Engineer: The site on this ArsR family transcriptional regulator from Bacillota mixes acidic and basic side chains with exposed aromatic rings. How does a nanobody suit both the charged and the greasy parts?

The target sequence is: MGNEHNALACGNFIEDSIDFDFYKALFDPVRSKILVYIASSGKKSVNEIAENFTQDRSVISRHLDLMSRYGIISKTKINRYVFYEVNSTFILDKFEETTENLKRLLEITKSK

The starting nanobody is: EVQLVESGGGLVQAGGSLRLSCVASGIILGKQTMAWYRQPPGNERDWVATIGRRRTKYADSVKGRFTVSRDNAKNTLYLQMNSLEPEDTATYYCWDYNNRIWGQGTLVTVSS

In silico complex, binder last:
């Protein structure tokens, strides 16, 4: 009973500690390269992004839509053109939240 | 149900100030990454400012004039808008990046 309670509580805490879906959206091989490109180059349109990648514009657009849904990038509009930019505030909040949660997890496993 | 309700919009003379509020229910606002967006007449929504757990960021067009803040006891997000210009005329929306929920908007009209 005690061991099962601790294992169950630890398992639930692990699942709550890391937003795996967010990190899967962030760390895809193509999406991570798109993110680095925008981070280093500033705001970019779909066309500007697609020109620097081997994937079709439609594939790039689908990646951008997914990244936007997960808050990794934000759409902005300048003079009727749509641009994407890195949502650094939300990304940093996610990493910091994960770090804080992992520190708590280490304390839980250390004290058992 | 998560809801965001903006208020405080109205008509203001150029050079004036206005404070917008966004009251949240169904979430703890202080734990979210929140943003203000605005939609000028006949245009799409533009990003204005983001407030995270530890950081804020502003669009270049409002930096130095607008301040985002929150009051966790009131579960309320604020946008203090100073030195208003006619180009600031828009419907202002609050946004929750974590829950992907918009408020209903509050109209700000800046007359010259």
């Amino acid at each position: 009973m005690g061991n099962e309670h601790n294992a169950l509580a630890c398992g639930n805490f692990i699942e709550d500690s890391i937003d795996f879906d967010f990190y899967k959206a962030l760390f895809d091989p193509v999406r991570s390269k798109i993110l680095v490109y925008i981070a280093s180059s500033g705001k970019k349109s779909v066309n500007e992004i697609a020109e620097n990648f081997t994937q079709d514009r439609s594939v790039i657009s689908r990646h951008l839509d997914l990244m936007s849904r997960y808050g990794i990038i934000s759409k902005t509009k300048i003079n009727r053109y749509v641009f994407y930019e890195v949502n650094s505030t939300f990304i940093l909040d996610k990493f910091e939240e994960t770090t804080e949660n992992l520190k708590r997890l280490l304390e839980i496993t250390k004290s058992k | 149900e998560v809801q965001l309700v903006e208020s405080g919009g109205g008509l203001v003379q150029a050079g004036g100030s206005l404070r917008l509020s966004c009251v949240a229910s169904g979430i703890i606002l202080g734990k979210q990454t929140m943003a203000w967006y605005r939609q000028p007449p006949g245009n799409e929504r533009d990003w204005v400012a983001t407030i995270g757990r530890r950081r804020t960021k502003y669009a270049d067009s409002v930096k130095g004039r607008f301040t985002v803040s929150r009051d966790n006891a009131k579960n309320t997000l604020y946008l203090q808008m100073n030195s208003l210009e006619p180009e600031d005329t828009a419907t202002y929306y609050c946004w929750d990046y974590n829950n992907r929920i918009w408020g209903q908007g509050t109209l700000v009209t800046v007359s010259s």

Analyst: All structures and binding effects here come from computation, not laboratory measurement. Numbering runs sequentially along each chain, with no antibody scheme. Initially, binder Thr33 and Tyr97 rest on target Phe90, and Thr50 on target Thr89. The CDR2 arginines at 53, 54 and 55 pair with target Asp93, Glu96 and Glu100.

Engineer: Would a candidate with Gln32Tyr in CDR1 be preferred over this starting reference?

Analyst: No, the reference is predicted to bind better. Gln32 has no steady contact to lose, yet the tyrosine candidate cannot be placed reliably. The contacts do not explain why.

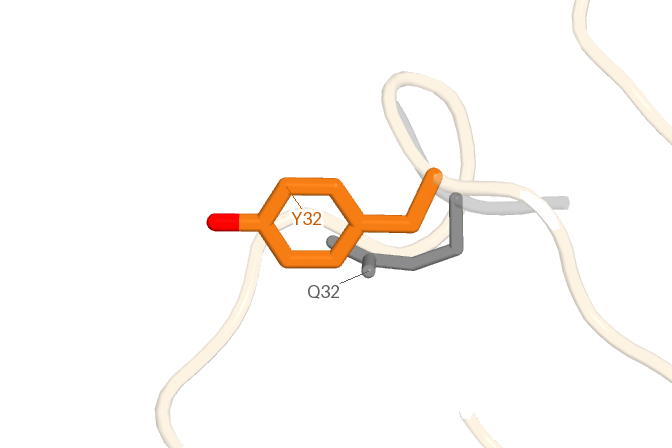
Gln32Tyr, with no target residue near enough to draw; close-ups show old side chains gray, new ones orange and target residues blue. Throughout, dashed lines are the polar contacts of just the one model drawn; the discussion ignores those that don't recur across predictions.

Engineer: Where does Thr33Ser with Arg55His and Tyr97Gly stand?

Analyst: Ahead in the prediction, so it becomes the reference. Ser33 keeps its contact with target Phe90 and its hydrogen bond to Asp93. His55 gives up salt bridges to target Asp93 and Glu96, and Gly97 in CDR3 only grazes Phe90. However, binder Trp95 now meets target Gly71, and binder Arg100 pairs with target Asp19, albeit near the like charge of Lys94. Less bulk may let CDR3 settle closer, though no substitution can be credited alone.

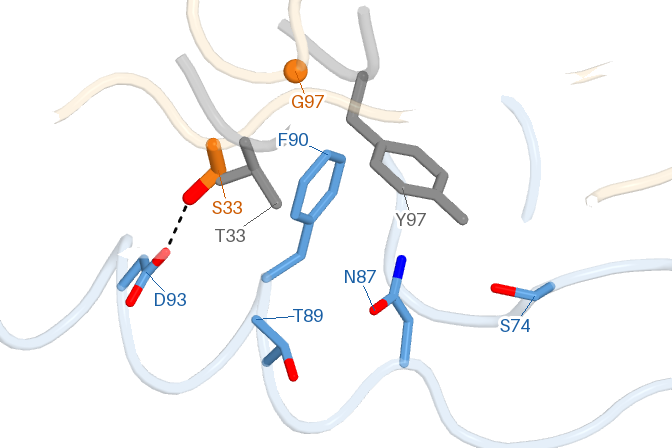
Thr33Ser and Tyr97Gly, with target Thr89, Phe90 and Asp93.

Engineer: Is Ser33His with Gly97Phe and Arg100Lys stronger or weaker?

Analyst: Much weaker, as modelled, with no dependable placement. Rings replace two small residues beside target Phe90 and may crowd it. Lysine keeps the charge for target Asp19 but lacks arginine's flat group, which could matter against Tyr70.

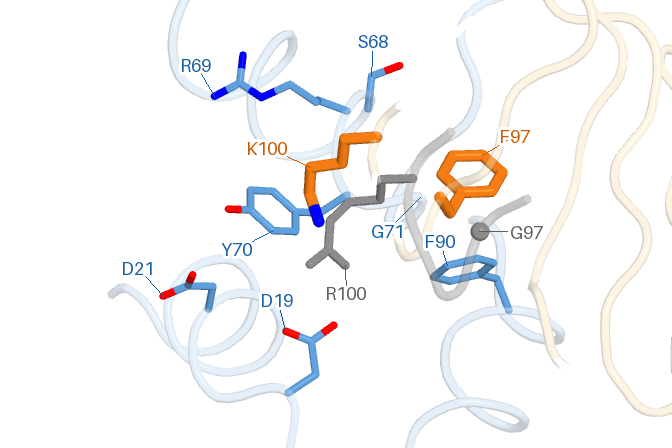
Arg100Lys and Gly97Phe, with target Asp19, Tyr70 and Phe90.

Engineer: Is Ser33Tyr with Arg53Tyr and Gly97Asp likely to hurt?

Analyst: Yes, the prediction is far worse, and the binding arrangement is uncertain. Losing Arg53 removes the charge that pairs with target Glu100, while both small residues facing Phe90 grow. Either could contribute.

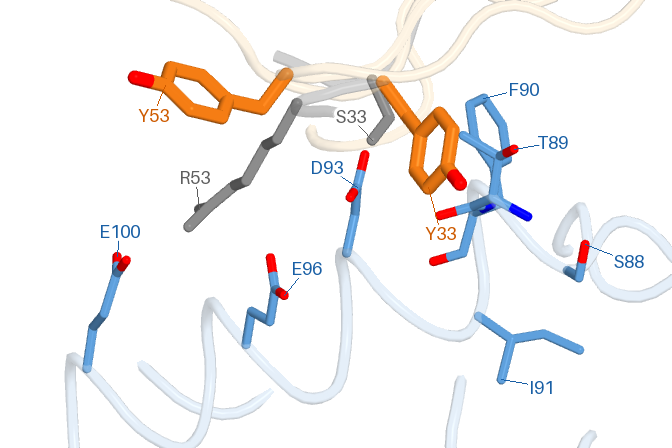
Arg53Tyr and Ser33Tyr laid onto the reference pose, with target Phe90, Asp93 and Glu100.

Engineer: After Ser33Thr, Gly52Leu and Arg54Gly, how well does it bind?

Analyst: Probably far less well, and no clear complex emerges. Thr33 restores a methyl group near target Phe90, leucine adds bulk where Gly52 skims target Thr89 and Asp93, and Gly54 cannot keep the salt bridge to target Glu96.

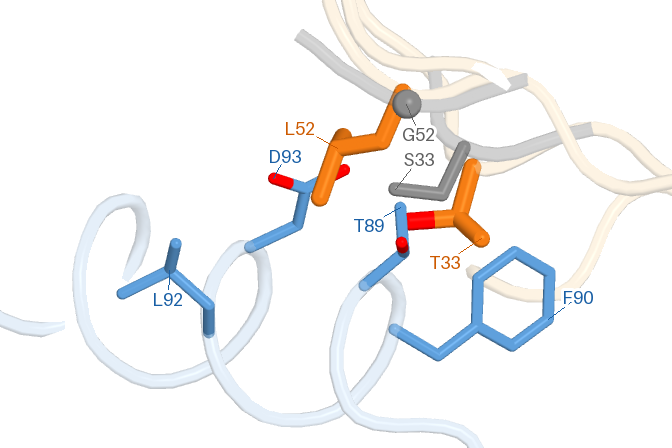
Ser33Thr and Gly52Leu laid onto the reference pose, with target Thr89, Phe90 and Asp93.

Engineer: Would Ala35Val with Gly97Lys and Arg100Phe be preferred?

Analyst: No, the reference is strongly favored, and this candidate's modelled position is unreliable. Ala35 has no steady target contact. Lys97 could bring positive charge near target Lys94, and phenylalanine cannot replace the salt bridge to target Asp19.

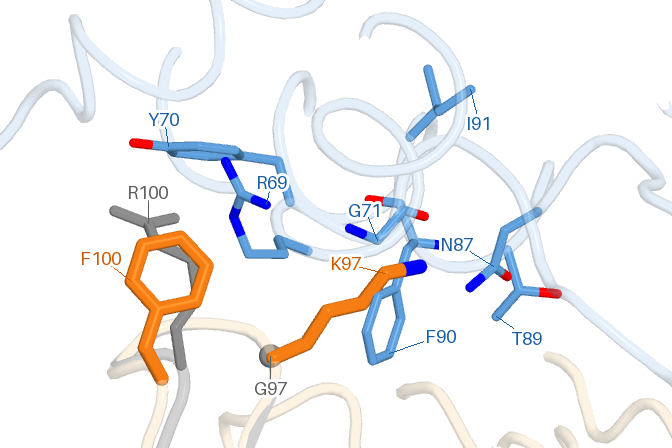
Arg100Phe and Gly97Lys laid onto the reference pose, with target Tyr70 and Phe90.

Engineer: Where does Ser33His with His55Tyr and Gly97Asp stand?

Analyst: Far behind in the prediction, without a settled orientation. His55 only brushes target Thr89, so there is little contact to lose. Aspartate might seem to suit target Lys94, but enlarging binder positions 33 and 97 may again crowd Phe90.

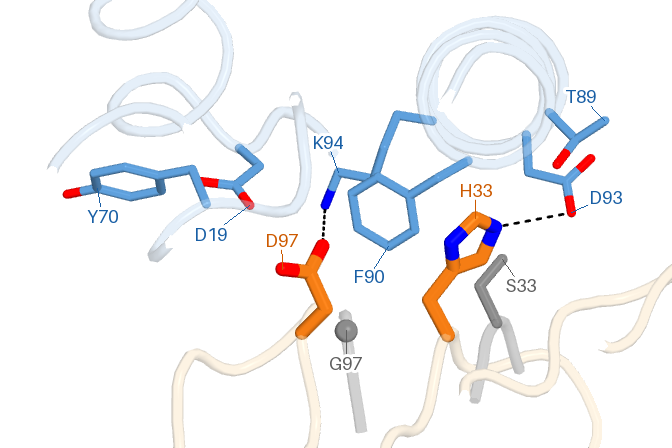
Ser33His and Gly97Asp, with target Phe90, Asp93 and Lys94.

Engineer: Is Thr50Trp with Arg54Tyr and Asn98Asp stronger or weaker?

Analyst: Much weaker by prediction, with no trustworthy fit. Tryptophan is bulky for the spot Thr50 fills against target Thr89. Tyr54 cannot form the salt bridge to target Glu96, and Asp98 may repel target Glu97, to which Asn98 hydrogen-bonds.

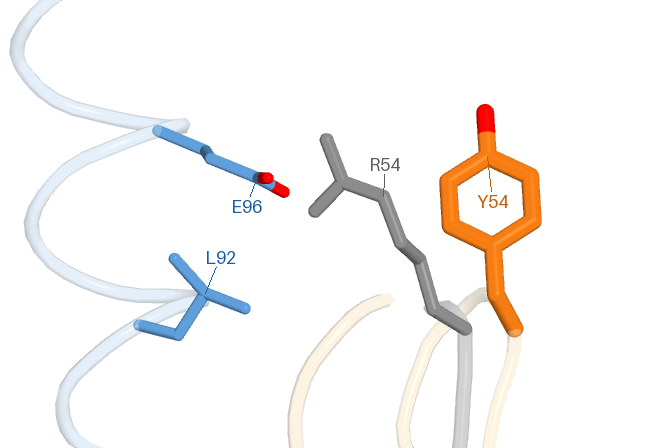
Arg54Tyr laid onto the reference pose, with target Leu92 and Glu96.

Engineer: Is Arg53Asn alone likely to hurt?

Analyst: Yes, it is expected to hurt badly, leaving the docking uncertain. Arg53 lies against target Asp93, makes a backbone hydrogen bond with it, and reaches target Glu100. Short, neutral asparagine suggests that length, charge or both matter in this reference.

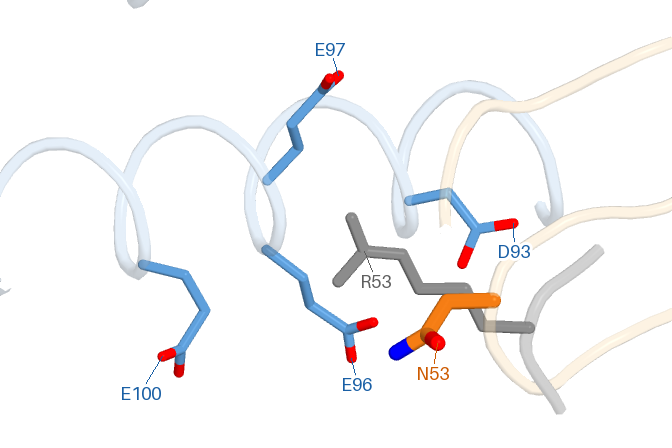
Arg53Asn, with target Asp93, Glu96, Glu97 and Glu100.

Engineer: After Lys57Glu, Gly97Tyr and Asn98Arg, how well does it bind?

Analyst: Probably much less well, with no convincing placement. The charge reverses at binder position 57, which grazes target Ser88 and Thr89. Arginine replaces the asparagine bonded to target Glu97, and a ring returns beside target Phe90. Their effects cannot be separated.

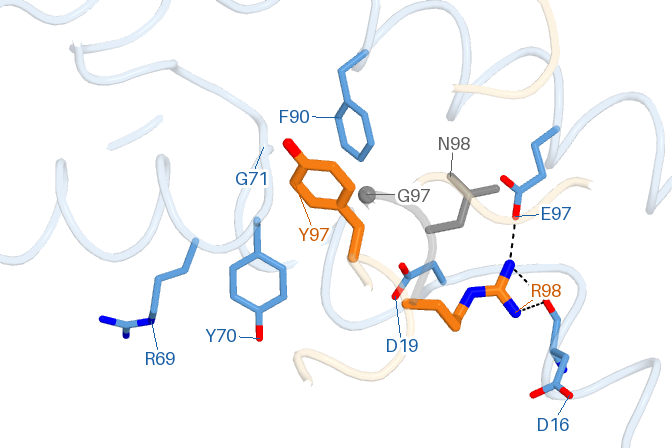
Asn98Arg and Gly97Tyr, with target Asp19, Phe90 and Glu97.

Engineer: Would Ser33Thr with Gly97Tyr and Asn98Ser be preferred?

Analyst: No, the predictions put the reference far ahead and leave this complex unresolved. Two starting residues return beside target Phe90, while the shorter Ser98 may miss target Glu97.

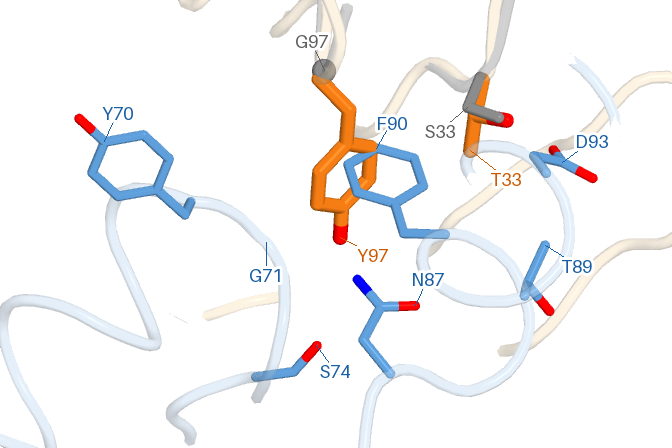
Ser33Thr and Gly97Tyr laid onto the reference pose, with target Phe90 and Asp93.

Engineer: Where does Ser33Val with Met34Phe and Arg100Gly stand?

Analyst: Far behind as computed, with its position in doubt. Valine lacks serine's hydroxyl for target Asp93, and glycine has no side chain for target Asp19 or Tyr70. Met34 has no steady contact, so its replacement may act through the nanobody's fold.

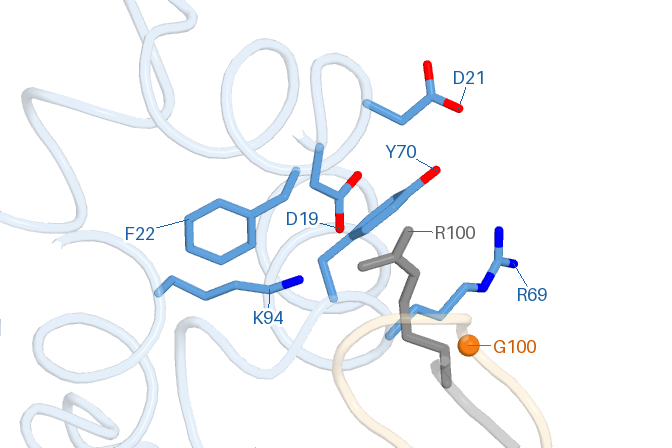
Arg100Gly, with target Asp19, Tyr70 and Lys94.

Engineer: Is Gln32Lys with Met34Ile and Gly97Tyr stronger or weaker?

Analyst: Much weaker in the model, which finds no reliable arrangement. Neither Gln32 nor Met34 steadily touches the target. Suspicion falls on Tyr97 near target Phe90, since every candidate replacing that glycine has fared badly, though always alongside other substitutions.

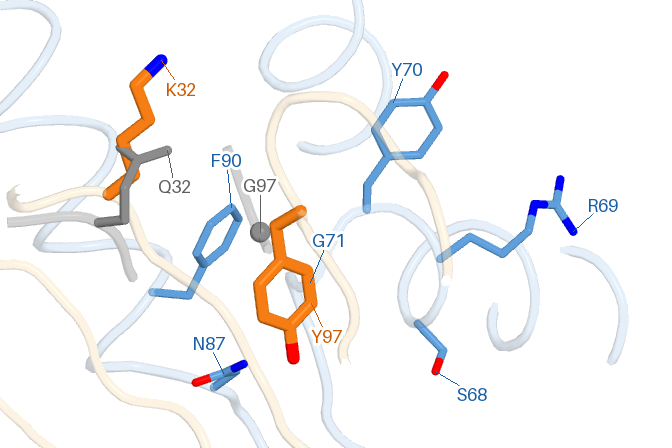
Gly97Tyr and Gln32Lys, with target Tyr70, Gly71 and Phe90.

Engineer: Is Gln32Tyr with Lys57Asn and Asn98Arg likely to hurt?

Analyst: No, it is predicted to help, and this becomes the reference. Arg98 trades asparagine's bond to target Glu97 for a salt bridge to Asp19 and a hydrogen bond to the Glu15 backbone, plausibly suiting that acidic patch. Tyr32 brushes target Asp16 and Glu97, and Asn57 brushes Thr89.

Binder Ser33 gains a backbone hydrogen bond to target Glu97, and His55 settles on target Thr89 and Leu92. Binder Ser33 and Arg53 lose their hydrogen bonds to target Asp93, and Trp47 leaves target Thr76. Tyr32 and Arg98 each appeared in a poorer candidate earlier, so context seems to matter.

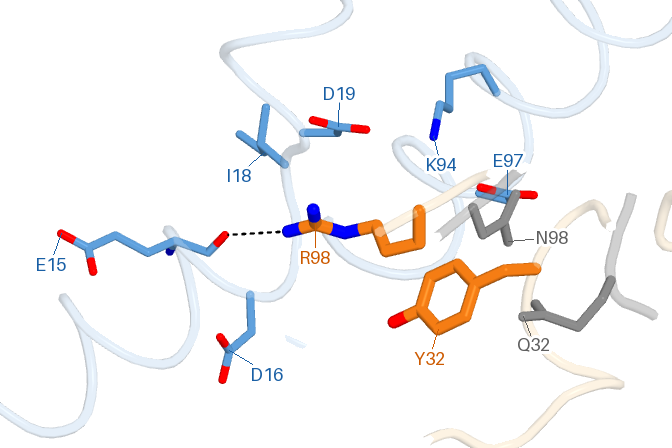
Asn98Arg and Gln32Tyr, with target Glu15, Asp16, Asp19 and Glu97.

Engineer: After Asn99Tyr, how well does it bind?

Analyst: Probably better, and it is carried forward. Asn99 has no steady contact, and the tyrosine only skims target Asp16. Binder Asn57 gains a hydrogen bond to target Thr89 while His55 leaves Leu92, so the benefit may be indirect.

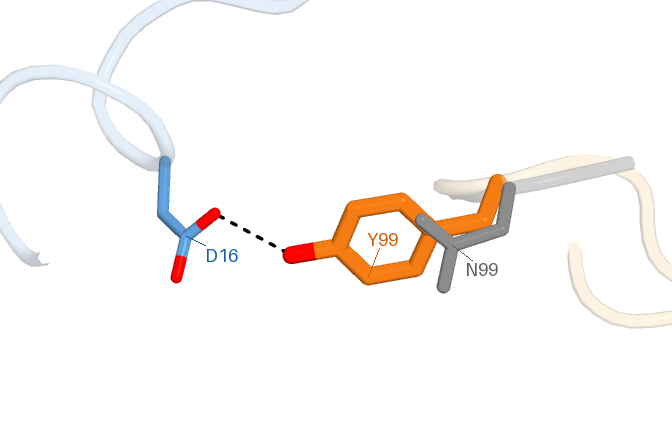
Asn99Tyr, with target Asp16.

Engineer: Would Ser33Pro be preferred?

Analyst: No, the reference is predicted to bind far better. Proline rests on target Phe90 and Lys94, and binder His55 regains target Leu92, but the backbone hydrogen bond to target Glu97 disappears. Proline has no amide hydrogen and stiffens the loop, which may outweigh the added packing.

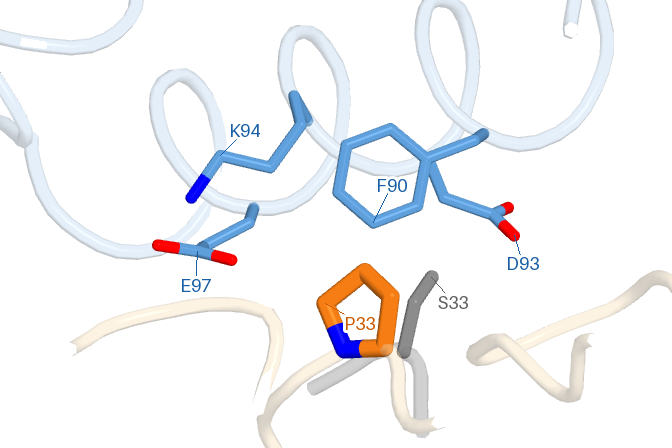
Ser33Pro, with target Phe90, Lys94 and Glu97.

Engineer: Where does Lys31Gln with Gly52His and Arg98Asn stand?

Analyst: Far behind by prediction, with no secure placement. Gln31 removes a like charge near target Arg104, but His52 adds bulk beside target Asp93, and Asn98 gives up arginine's reach and charge toward target Glu15 and Asp19.

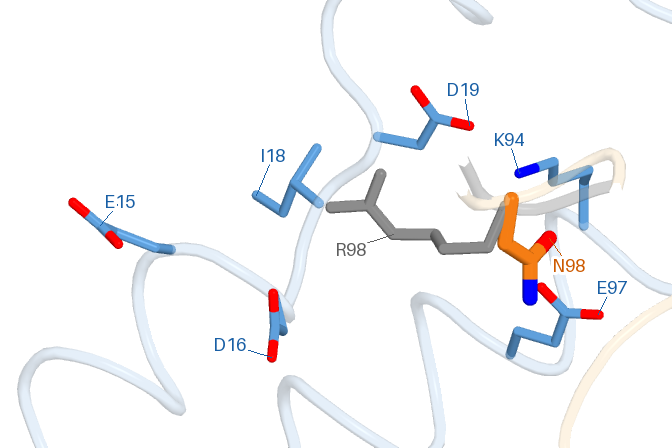
Arg98Asn laid onto the reference pose, with target Glu15, Asp16 and Asp19.

Engineer: Which design is best overall?

Analyst: The one carrying Gln32Tyr, Thr33Ser, Arg55His, Lys57Asn, Tyr97Gly, Asn98Arg and Asn99Tyr. It is predicted to bind far better than the start, with moderate confidence in its interface.

Its sequence is: EVQLVESGGGLVQAGGSLRLSCVASGIILGKYSMAWYRQPPGNERDWVATIGRRHTNYADSVKGRFTVSRDNAKNTLYLQMNSLEPEDTATYYCWDGRYRIWGQGTLVTVSS

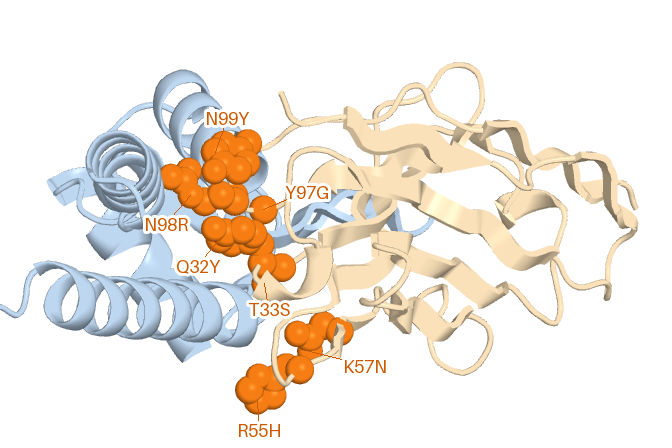
The final complex, target pale blue and binder pale orange, with side chains that differ from the start as orange spheres.

Engineer: What does this target want from a binder?

Analyst: The predictions favor small residues beside target Phe90, with long positive side chains reaching the surrounding acids. Binder Ser33 lies on Phe90, and Ser33 and Gly97 make backbone hydrogen bonds with target Glu97 and Lys94, respectively. Binder Trp95 covers target Tyr70 and Phe90, and Tyr32 rests on target Glu97. Binder Arg98 and Arg100 pair with target Asp19, Arg54 pairs with Glu96, and the polar His55 and Asn57 meet Thr89.

The framework contributes too: binder Asn43, Glu44 and Asp60 meet target Lys77, Lys75 and Lys43, while Trp47 lies along the strand at target Ser74 and Lys75.

The predictions disfavor proline at binder position 33 and, in the design where it is tested, asparagine at 53, although Arg53 has no steady final contact. Bulk at 33, 50, 52 or 97 and losing arginine at 54, 98 or 100 also look unfavorable, though that evidence comes from combined substitutions.